Student: The target is a DUF306 domain-containing protein from Paracoccaceae: MRPVFYAGIALGLAGNAWADASRFDGTYRINPDHQGCIVGEGDVVGAAFRIADGQLTSIESTCTLANPTNIRDMDAMLFDLECSGEGMEWSDRVFMMKKDDGSLLQVVDGMDFTYPPCTE

The starting nanobody, numbered sequentially along its chain, is: QVQLQESGGGLVQAGGSLRLSCAASGNVPFLYPMGWYRQAPGKEREFVAAIPMSKTTKYADSVKGRFTISRDNAKNTVYLQMNSLKPEDTAVYYCASIFFGYWGQGTQVTVSS

Co-folded model of the target and the binder:
């Protein structure tokens, strides 16, 4: 068995923006002041949202993390959040960064939000 | 706990104006994105207007040109300016944080002919 060149092994490393987006995968608390990680149930104290498979899923909305731009050396990316829910569609350009403690920093339209990770 | 509180509803004659406000309580980022929905008696809730964080506003065809949605991020408040009101605008108007699924209790708007 051989060697092979395993060049195929390295391809995911060629700056594939989709692979970089998976760095934000996780479940995050919507309200940083309240414990709990309840996904899929609205208007609750411990509500959370999930990022997986290039999608952000919240209580009544689903968004695709589209049109990524990697921000080198900062563990951060820009995305178009292409969302739908409750009979409408919308899109916003957002900055996302994974902080050292696992929290997700999101910046949009002059506002910043930090979502603590759900602990397992 | 997160709460959205609407205000500014009331009775107005056709052709008049009202300004609805939606104030958010709590220390959470639920103003993104924000929208207004309405429900008339015997009808399904319908979309009225939305203001995403990029401020590219969206309106239902029935209110376009008459209603304006805006936000003041420093006050955690979203507004709906309603001009040239018609009797068919009569409904309970709900503020919503669409992305996070939070809804207000609603404010009644009644437009008399």
């Amino acid at each position: 068995m051989r060697p092979v060149f395993y060049a195929g092994i390295a391809l995911g490393l060629a700056g594939n923006a989709w692979a970089d987006a998976s760095r934000f995968d996780g479940t995050y608390r919507i309200n940083p002041d309240h414990q709990g990680c309840i996904v899929g149930e609205g208007d609750v104290v411990g509500a959370a949202f999930r990022i997986a498979d290039g999608q952000l899923t919240s209580i009544e909305s689903t968004c695709t993390l589209a049109n990524p731009t990697n921000i080198r050396d900062m563990d951060a990316m820009l995305f178009d959040l292409e969302c739908s829910g409750e009979g409408m569609e919308w899109s916003d350009r957002v900055f996302m960064m994974k902080k050292d403690d696992g929290s997700l920093l999101q910046v949009v339209d002059g506002m910043d939000f930090t979502y603590p990770p759900c602990t397992e | 706990q997160v709460q959205l509180q609407e205000s500014g509803g009331g009775l107005v004659q056709a052709g008049g104006s009202l300004r609805l406000s939606c104030a958010a309580s709590g220390n959470v980022p639920f103003l993104y994105p924000m929208g207004w929905y309405r429900q008339a008696p015997g009808k399904e809730r319908e979309f009225v207007a939305a203001i995403p964080m990029s401020k590219t506003t969206k309106y239902a065809d029935s209110v376009k040109g008459r209603f304006t949605i805006s936000r003041d991020n420093a006050k955690n408040t979203v507004y709906l300016q309603m001009n040239s009101l018609k009797p068919e605008d009569t409904a309970v108007y709900y503020c919503a944080s669409i992305f996070f699924g939070y809804w207000g209790q609603g404010t009644q708007v009644t437009v008399s002919s």

Tutor: All structures and binding outcomes here are computed predictions, not measurements.

Student: The first candidate is V28->T + F100->W + G101->P. In the binder's CDR1, V28 has no steady partner; in CDR3, F100 rests on target I30 and G101 grazes target D43. Is binding enhanced?

Tutor: No, predicted binding is diminished. No reliable pose emerges, and no single replacement can be blamed.

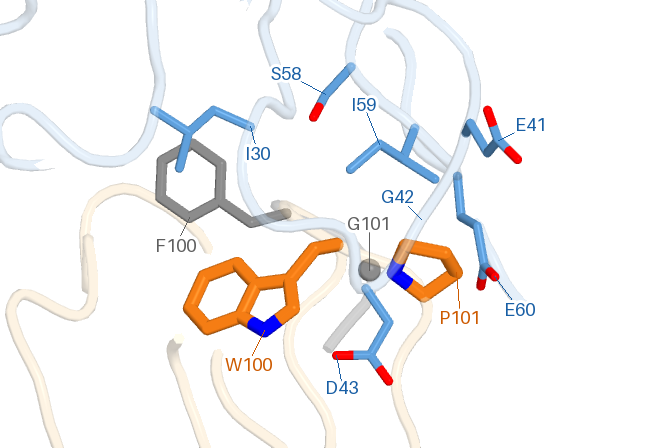
F100->W + G101->P overlaid on the earlier pose near target I30 and D43, with old side chains gray, new ones orange and target residues blue. Only one of the repeated predictions is pictured each time, with dashes for its possible hydrogen bonds; a bond that most other predictions lack is treated as absent in the text.

Student: Might F100->Y, adding a hydroxyl to the ring against target I30, be expected to bind more poorly?

Tutor: No; binding should be similar, so the starting design remains the current lead. Tyrosine still meets I30, suggesting either ring serves, though binder F99 loses contact with target W90.

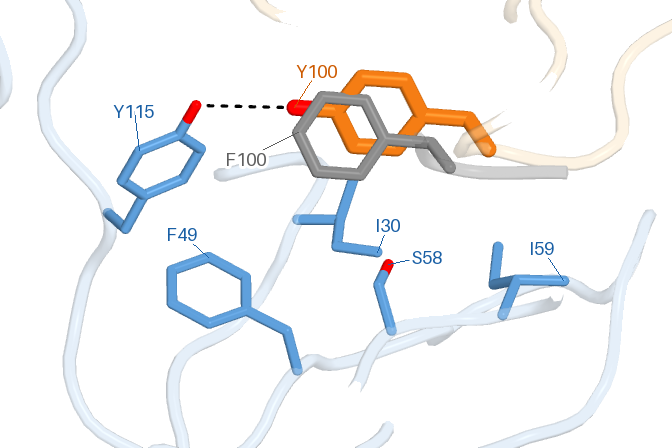
F100->Y beside target I30, F49 and Y115.

Student: Binder I98 touches target M88, F99 touches target S61, C63 and W90 and bonds to S58, and F100 meets target I30. True or false: I98->R + F99->Y + F100->L would cost some binding.

Tutor: False; predicted binding is retained, and the current lead stands. R98 forms salt bridges with target E60 and E86, Y99 contacts target E60, W90 and the G85 backbone, and L100 keeps target I30. The new polar contacts may only offset those given up.

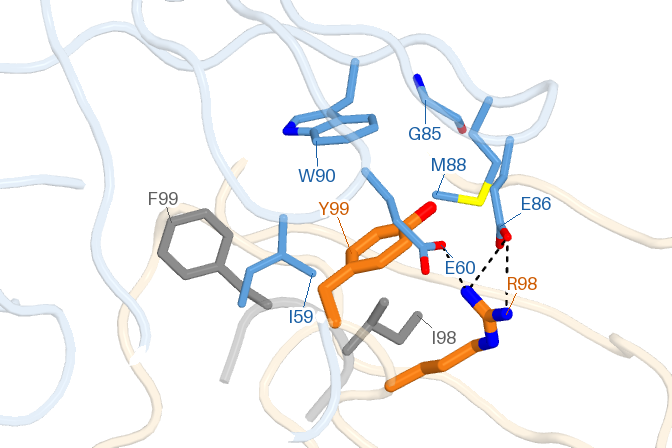
I98->R + F99->Y near target E60, E86 and W90, with the old binder overlaid on the new pose.

Student: Y32->P + P33->K + F99->L changes CDR1's Y32, which lacks a steady partner, and two residues touching target W90. Does it bind less or more avidly?

Tutor: Less avidly, by prediction, and without a dependable pose. Disturbed packing around W90 is plausible, but the replacements cannot be separated.

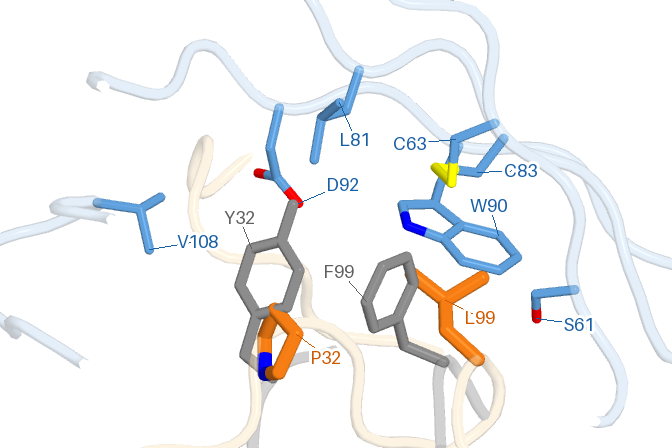
Y32->P + F99->L overlaid on the earlier pose near target C63, L81 and W90.

Student: Does I98->S, shrinking the CDR3 side chain on target M88, undermine the current lead?

Tutor: No, it is predicted to keep pace, though it is not adopted. Serine has no steady partner, but binder L31 gains target Y115, perhaps compensating.

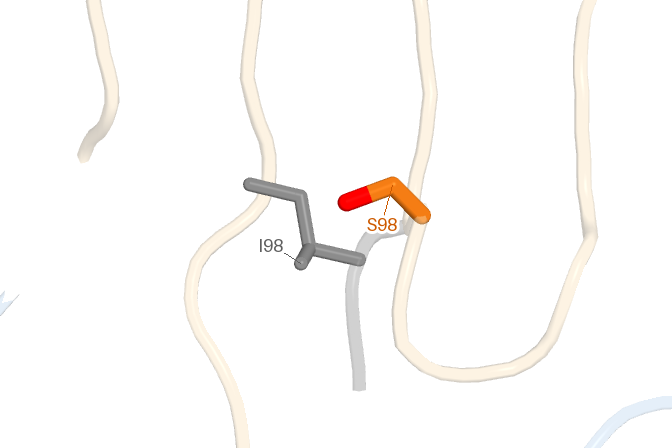
I98->S with the old binder overlaid on the new pose and no target residue close enough to draw.

Student: Is binding enhanced by V28->F, enlarging a CDR1 residue with no steady contact?

Tutor: Yes, predicted binding is enhanced, and this becomes the current lead. The ring only brushes target F113, so its direct contacts hardly explain the gain.

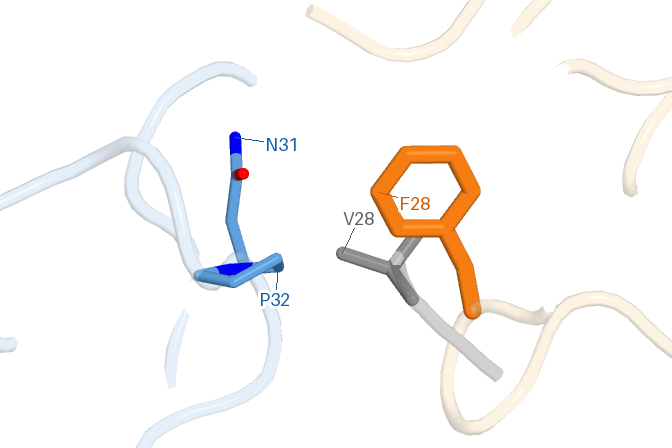
V28->F near target N31 and P32.

Student: Binder I98 now lies against target E86, M88 and W90. Might I98->N bind more poorly?

Tutor: Yes, poorer binding is expected. Asparagine keeps only E86. Binder Y37 loses its hydrogen bond to that residue's backbone, K58 leaves target M88, and F99 loses packing against target S58. This pose may favor a nonpolar residue at 98, although the starting design tolerates serine.

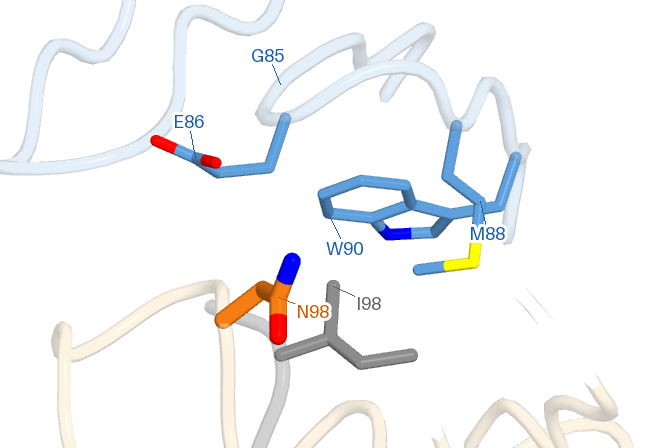
I98->N beside target E86, M88 and W90.

Student: True or false: I98->Q, placing a longer amide against those same three target residues, would cost binding.

Tutor: True, some predicted binding is lost. Again only target E86 remains, and the same Y37 and K58 contacts disappear from the binder. Extra length apparently cannot replace isoleucine's hydrophobic surface.

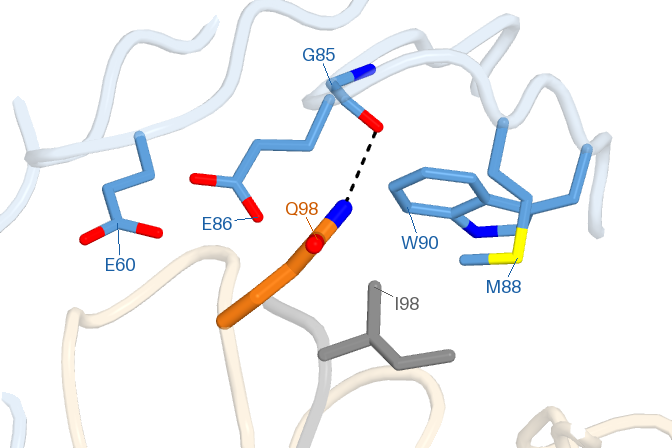
I98->Q beside target E60, E86, M88 and W90.

Student: In CDR2, P52 rests on target W90. Does P52->H bind less or more avidly?

Tutor: Less avidly, the prediction says. There is no trustworthy pose to inspect, but a larger, polar ring may fit poorly where compact proline sits.

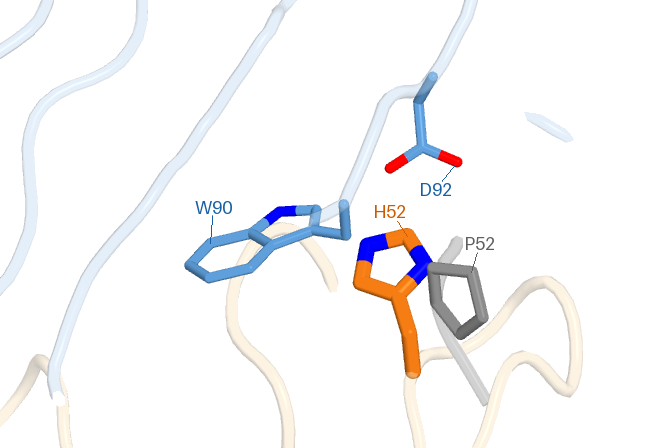
P52->H near target W90 and D92.

Student: CDR1's P33 also touches target W90. Does P33->L undermine the current lead?

Tutor: No, it is predicted to build on it and is carried forward. Leucine reaches both target M88 and W90, and binder Y32 gains target L81. This hydrophobic coverage seems to outweigh lost hydrogen bonds from binder Y37 and S54, and I98's lost contact with target W90.

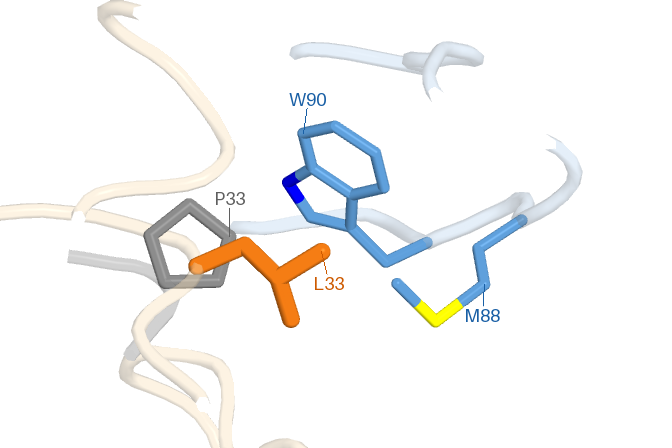
P33->L against target M88 and W90.

Student: Binder Y32 now nestles against target L81, D92, Q106 and V108, hydrogen-bonding to Q106. Is binding enhanced by Y32->R?

Tutor: No, predicted binding is greatly diminished. Arginine keeps the hydrogen bond but loses the packing, and binder N27, P52 and M53 each lose a contact. The bond alone appears insufficient.

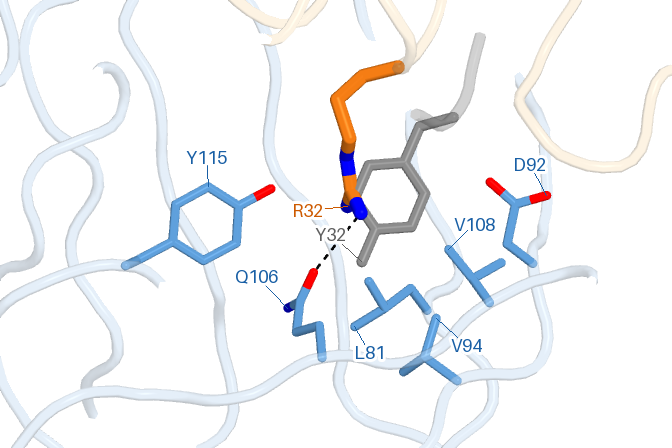
Y32->R among target L81, D92, Q106 and V108.

Student: CDR1's F30 only skims target M111. Might F30->P bind more poorly?

Tutor: Yes, poorer binding is expected. Proline gains target F113, but binder N27 leaves target P32 and binder L31 leaves target M111. Its constrained backbone may shift the neighboring loop residues.

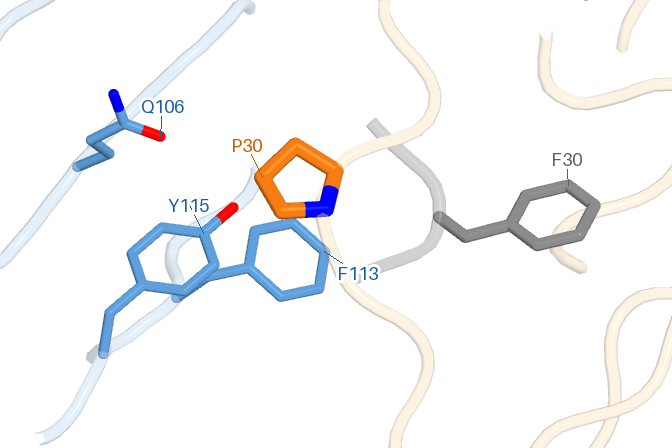
F30->P near target Q106, F113 and Y115.

Student: Next door, P29 sits against target I30, F113 and Y115. True or false: P29->S would cost binding.

Tutor: True, and the predicted loss is large. Serine merely grazes the two aromatics, while binder L31 and M53 also lose packing. Proline probably supplies both a nonpolar surface and a useful loop shape.

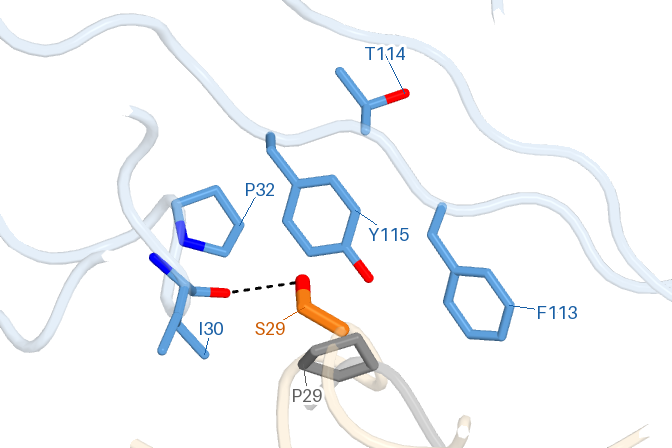
P29->S beside target I30, F113 and Y115.

Student: Binder L33 spans target M88 and W90. Does L33->F bind less or more avidly?

Tutor: Far less avidly, as modelled. Phenylalanine touches both, but despite gains elsewhere, binder N27, P29 and Y32 lose target P32, I30 and L81, respectively. The bulkier ring may displace CDR1.

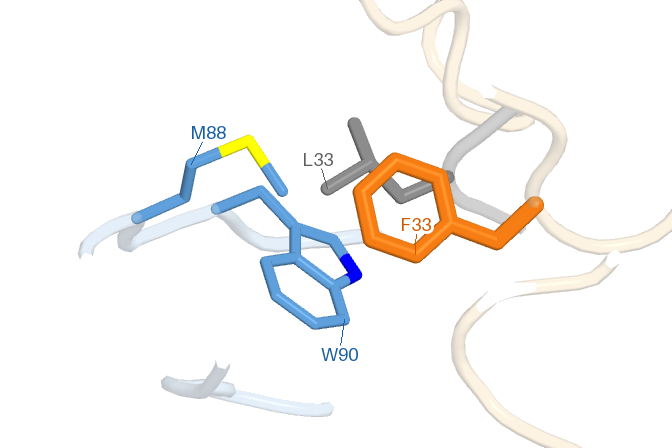
L33->F against target M88 and W90.

Student: Y32->F removes the hydroxyl from the binder tyrosine that bonds to target Q106 and touches L81, D92 and V108. Does it undermine the current lead?

Tutor: Yes, it severely undermines predicted binding. The ring retains only target L81, and new contacts from binder Y102 come with losses at N27, L31 and I98. Taken with arginine's result, this suggests the site needs both ring and hydroxyl.

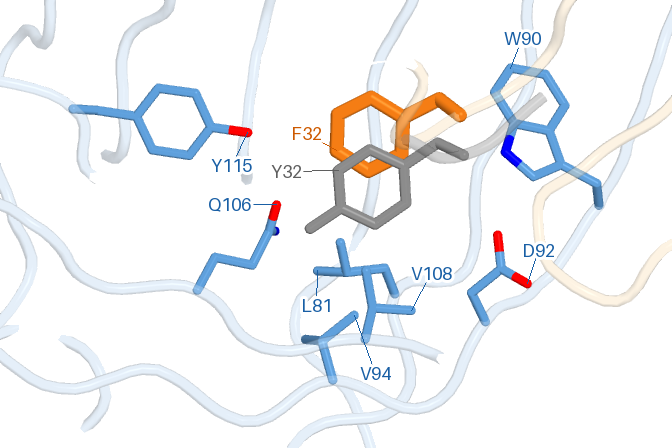
Y32->F among target L81, D92, Q106 and V108.

Student: Is binding enhanced by L33->V, shortening the side chain on target M88 and W90?

Tutor: No, computed binding is sharply diminished. Valine keeps W90 but misses M88; elsewhere, hydrogen bonds appear while packing is lost. Leucine seems to offer enough reach without phenylalanine's bulk.

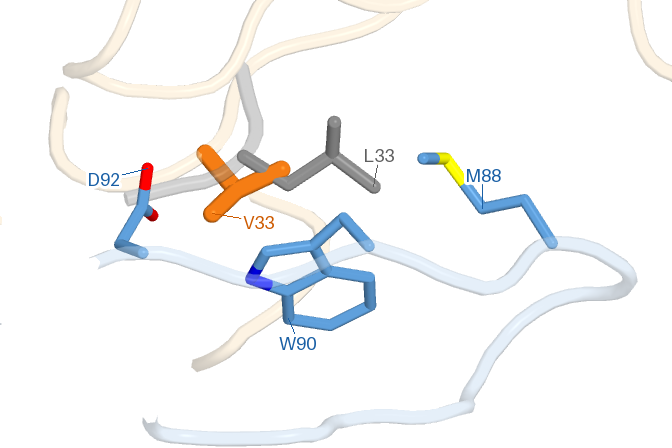
L33->V near target M88, W90 and D92.

Student: Binder F30 skims target M111, and S54's backbone bonds to target D92. Binder F99 touches target L56, S61, C63 and W90, with a backbone bond to S58. Might F30->P + S54->N + F99->M bind more poorly?

Tutor: No; it should bind better, and it becomes the current lead. P30 lies against target V108, M111 and F113. N54 keeps the D92 bond and adds one to target S91's backbone. M99 retains target W90, while its backbone bonds to target S58 and S61. Since F30->P alone fares worse, its effect may depend on its companions, but none earns individual credit.

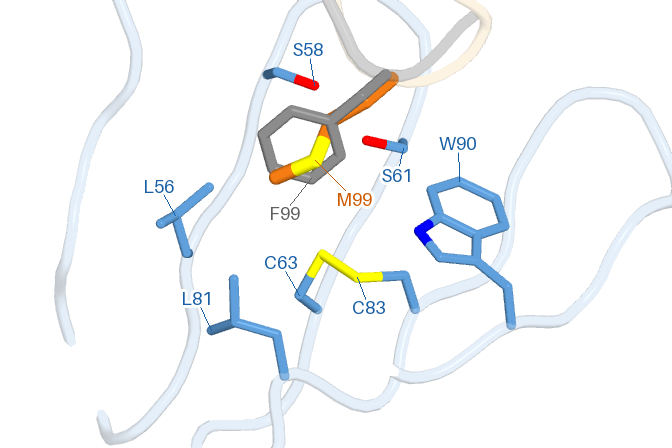
F99->M among target S58, S61, C63 and W90.

Student: CDR3's G101 lightly touches target I59 and E60. True or false: G101->K would cost binding.

Tutor: True, much predicted binding is lost. Lysine contacts both and forms a salt bridge with E60, yet binder P30, Y32 and I98 lose target V108, D92 and W90, respectively. Glycine's small size or flexibility may let the wider interface settle.

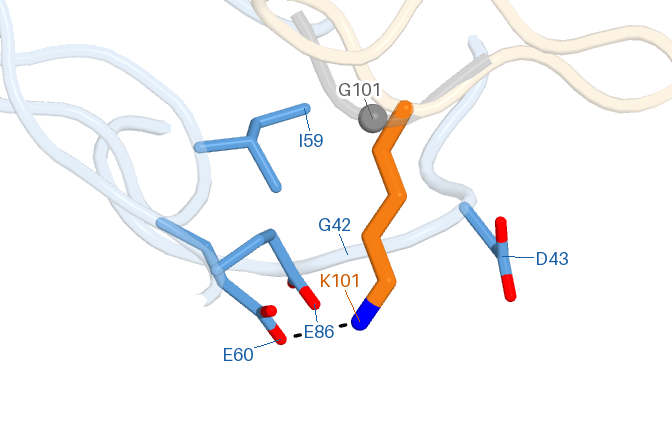
G101->K near target I59, E60 and E86.

Student: Which design is best overall?

Tutor: The one carrying V28->F + F30->P + P33->L + S54->N + F99->M. It is predicted to bind far better than the start, with moderate confidence in its interface: QVQLQESGGGLVQAGGSLRLSCAASGNFPPLYLMGWYRQAPGKEREFVAAIPMNKTTKYADSVKGRFTISRDNAKNTVYLQMNSLKPEDTAVYYCASIMFGYWGQGTQVTVSS

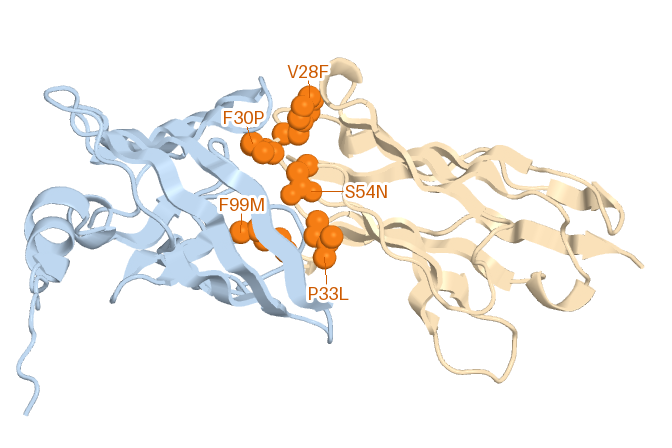
The final complex, with the target pale blue, the binder pale orange and side chains that differ from the start as orange spheres.

Student: What does this target want from a binder?

Tutor: The predictions favor closely fitted nonpolar side chains over two patches. Target M88 and W90 are covered by binder L33, F47, P52, I98 and M99, with medium-sized leucine preferred at 33 and compact proline at 52. Target V108, M111, F113 and Y115 are covered by binder F28, P29, P30, Y32 and M53, with proline at 30 favored only alongside N54 and M99.

Polar contacts complement that packing. Binder position 32 favors tyrosine, which both packs and bonds to target Q106. CDR2 bonds to target S91 and D92, and the backbone at binder 99 to target S58 and S61.

The predictions favor keeping glycine at binder 101 and avoiding serine at 29, arginine or phenylalanine at 32, valine or phenylalanine at 33, histidine at 52 and amides at 98. An added salt bridge or hydrogen bond is unlikely to help if it loosens the surrounding fit.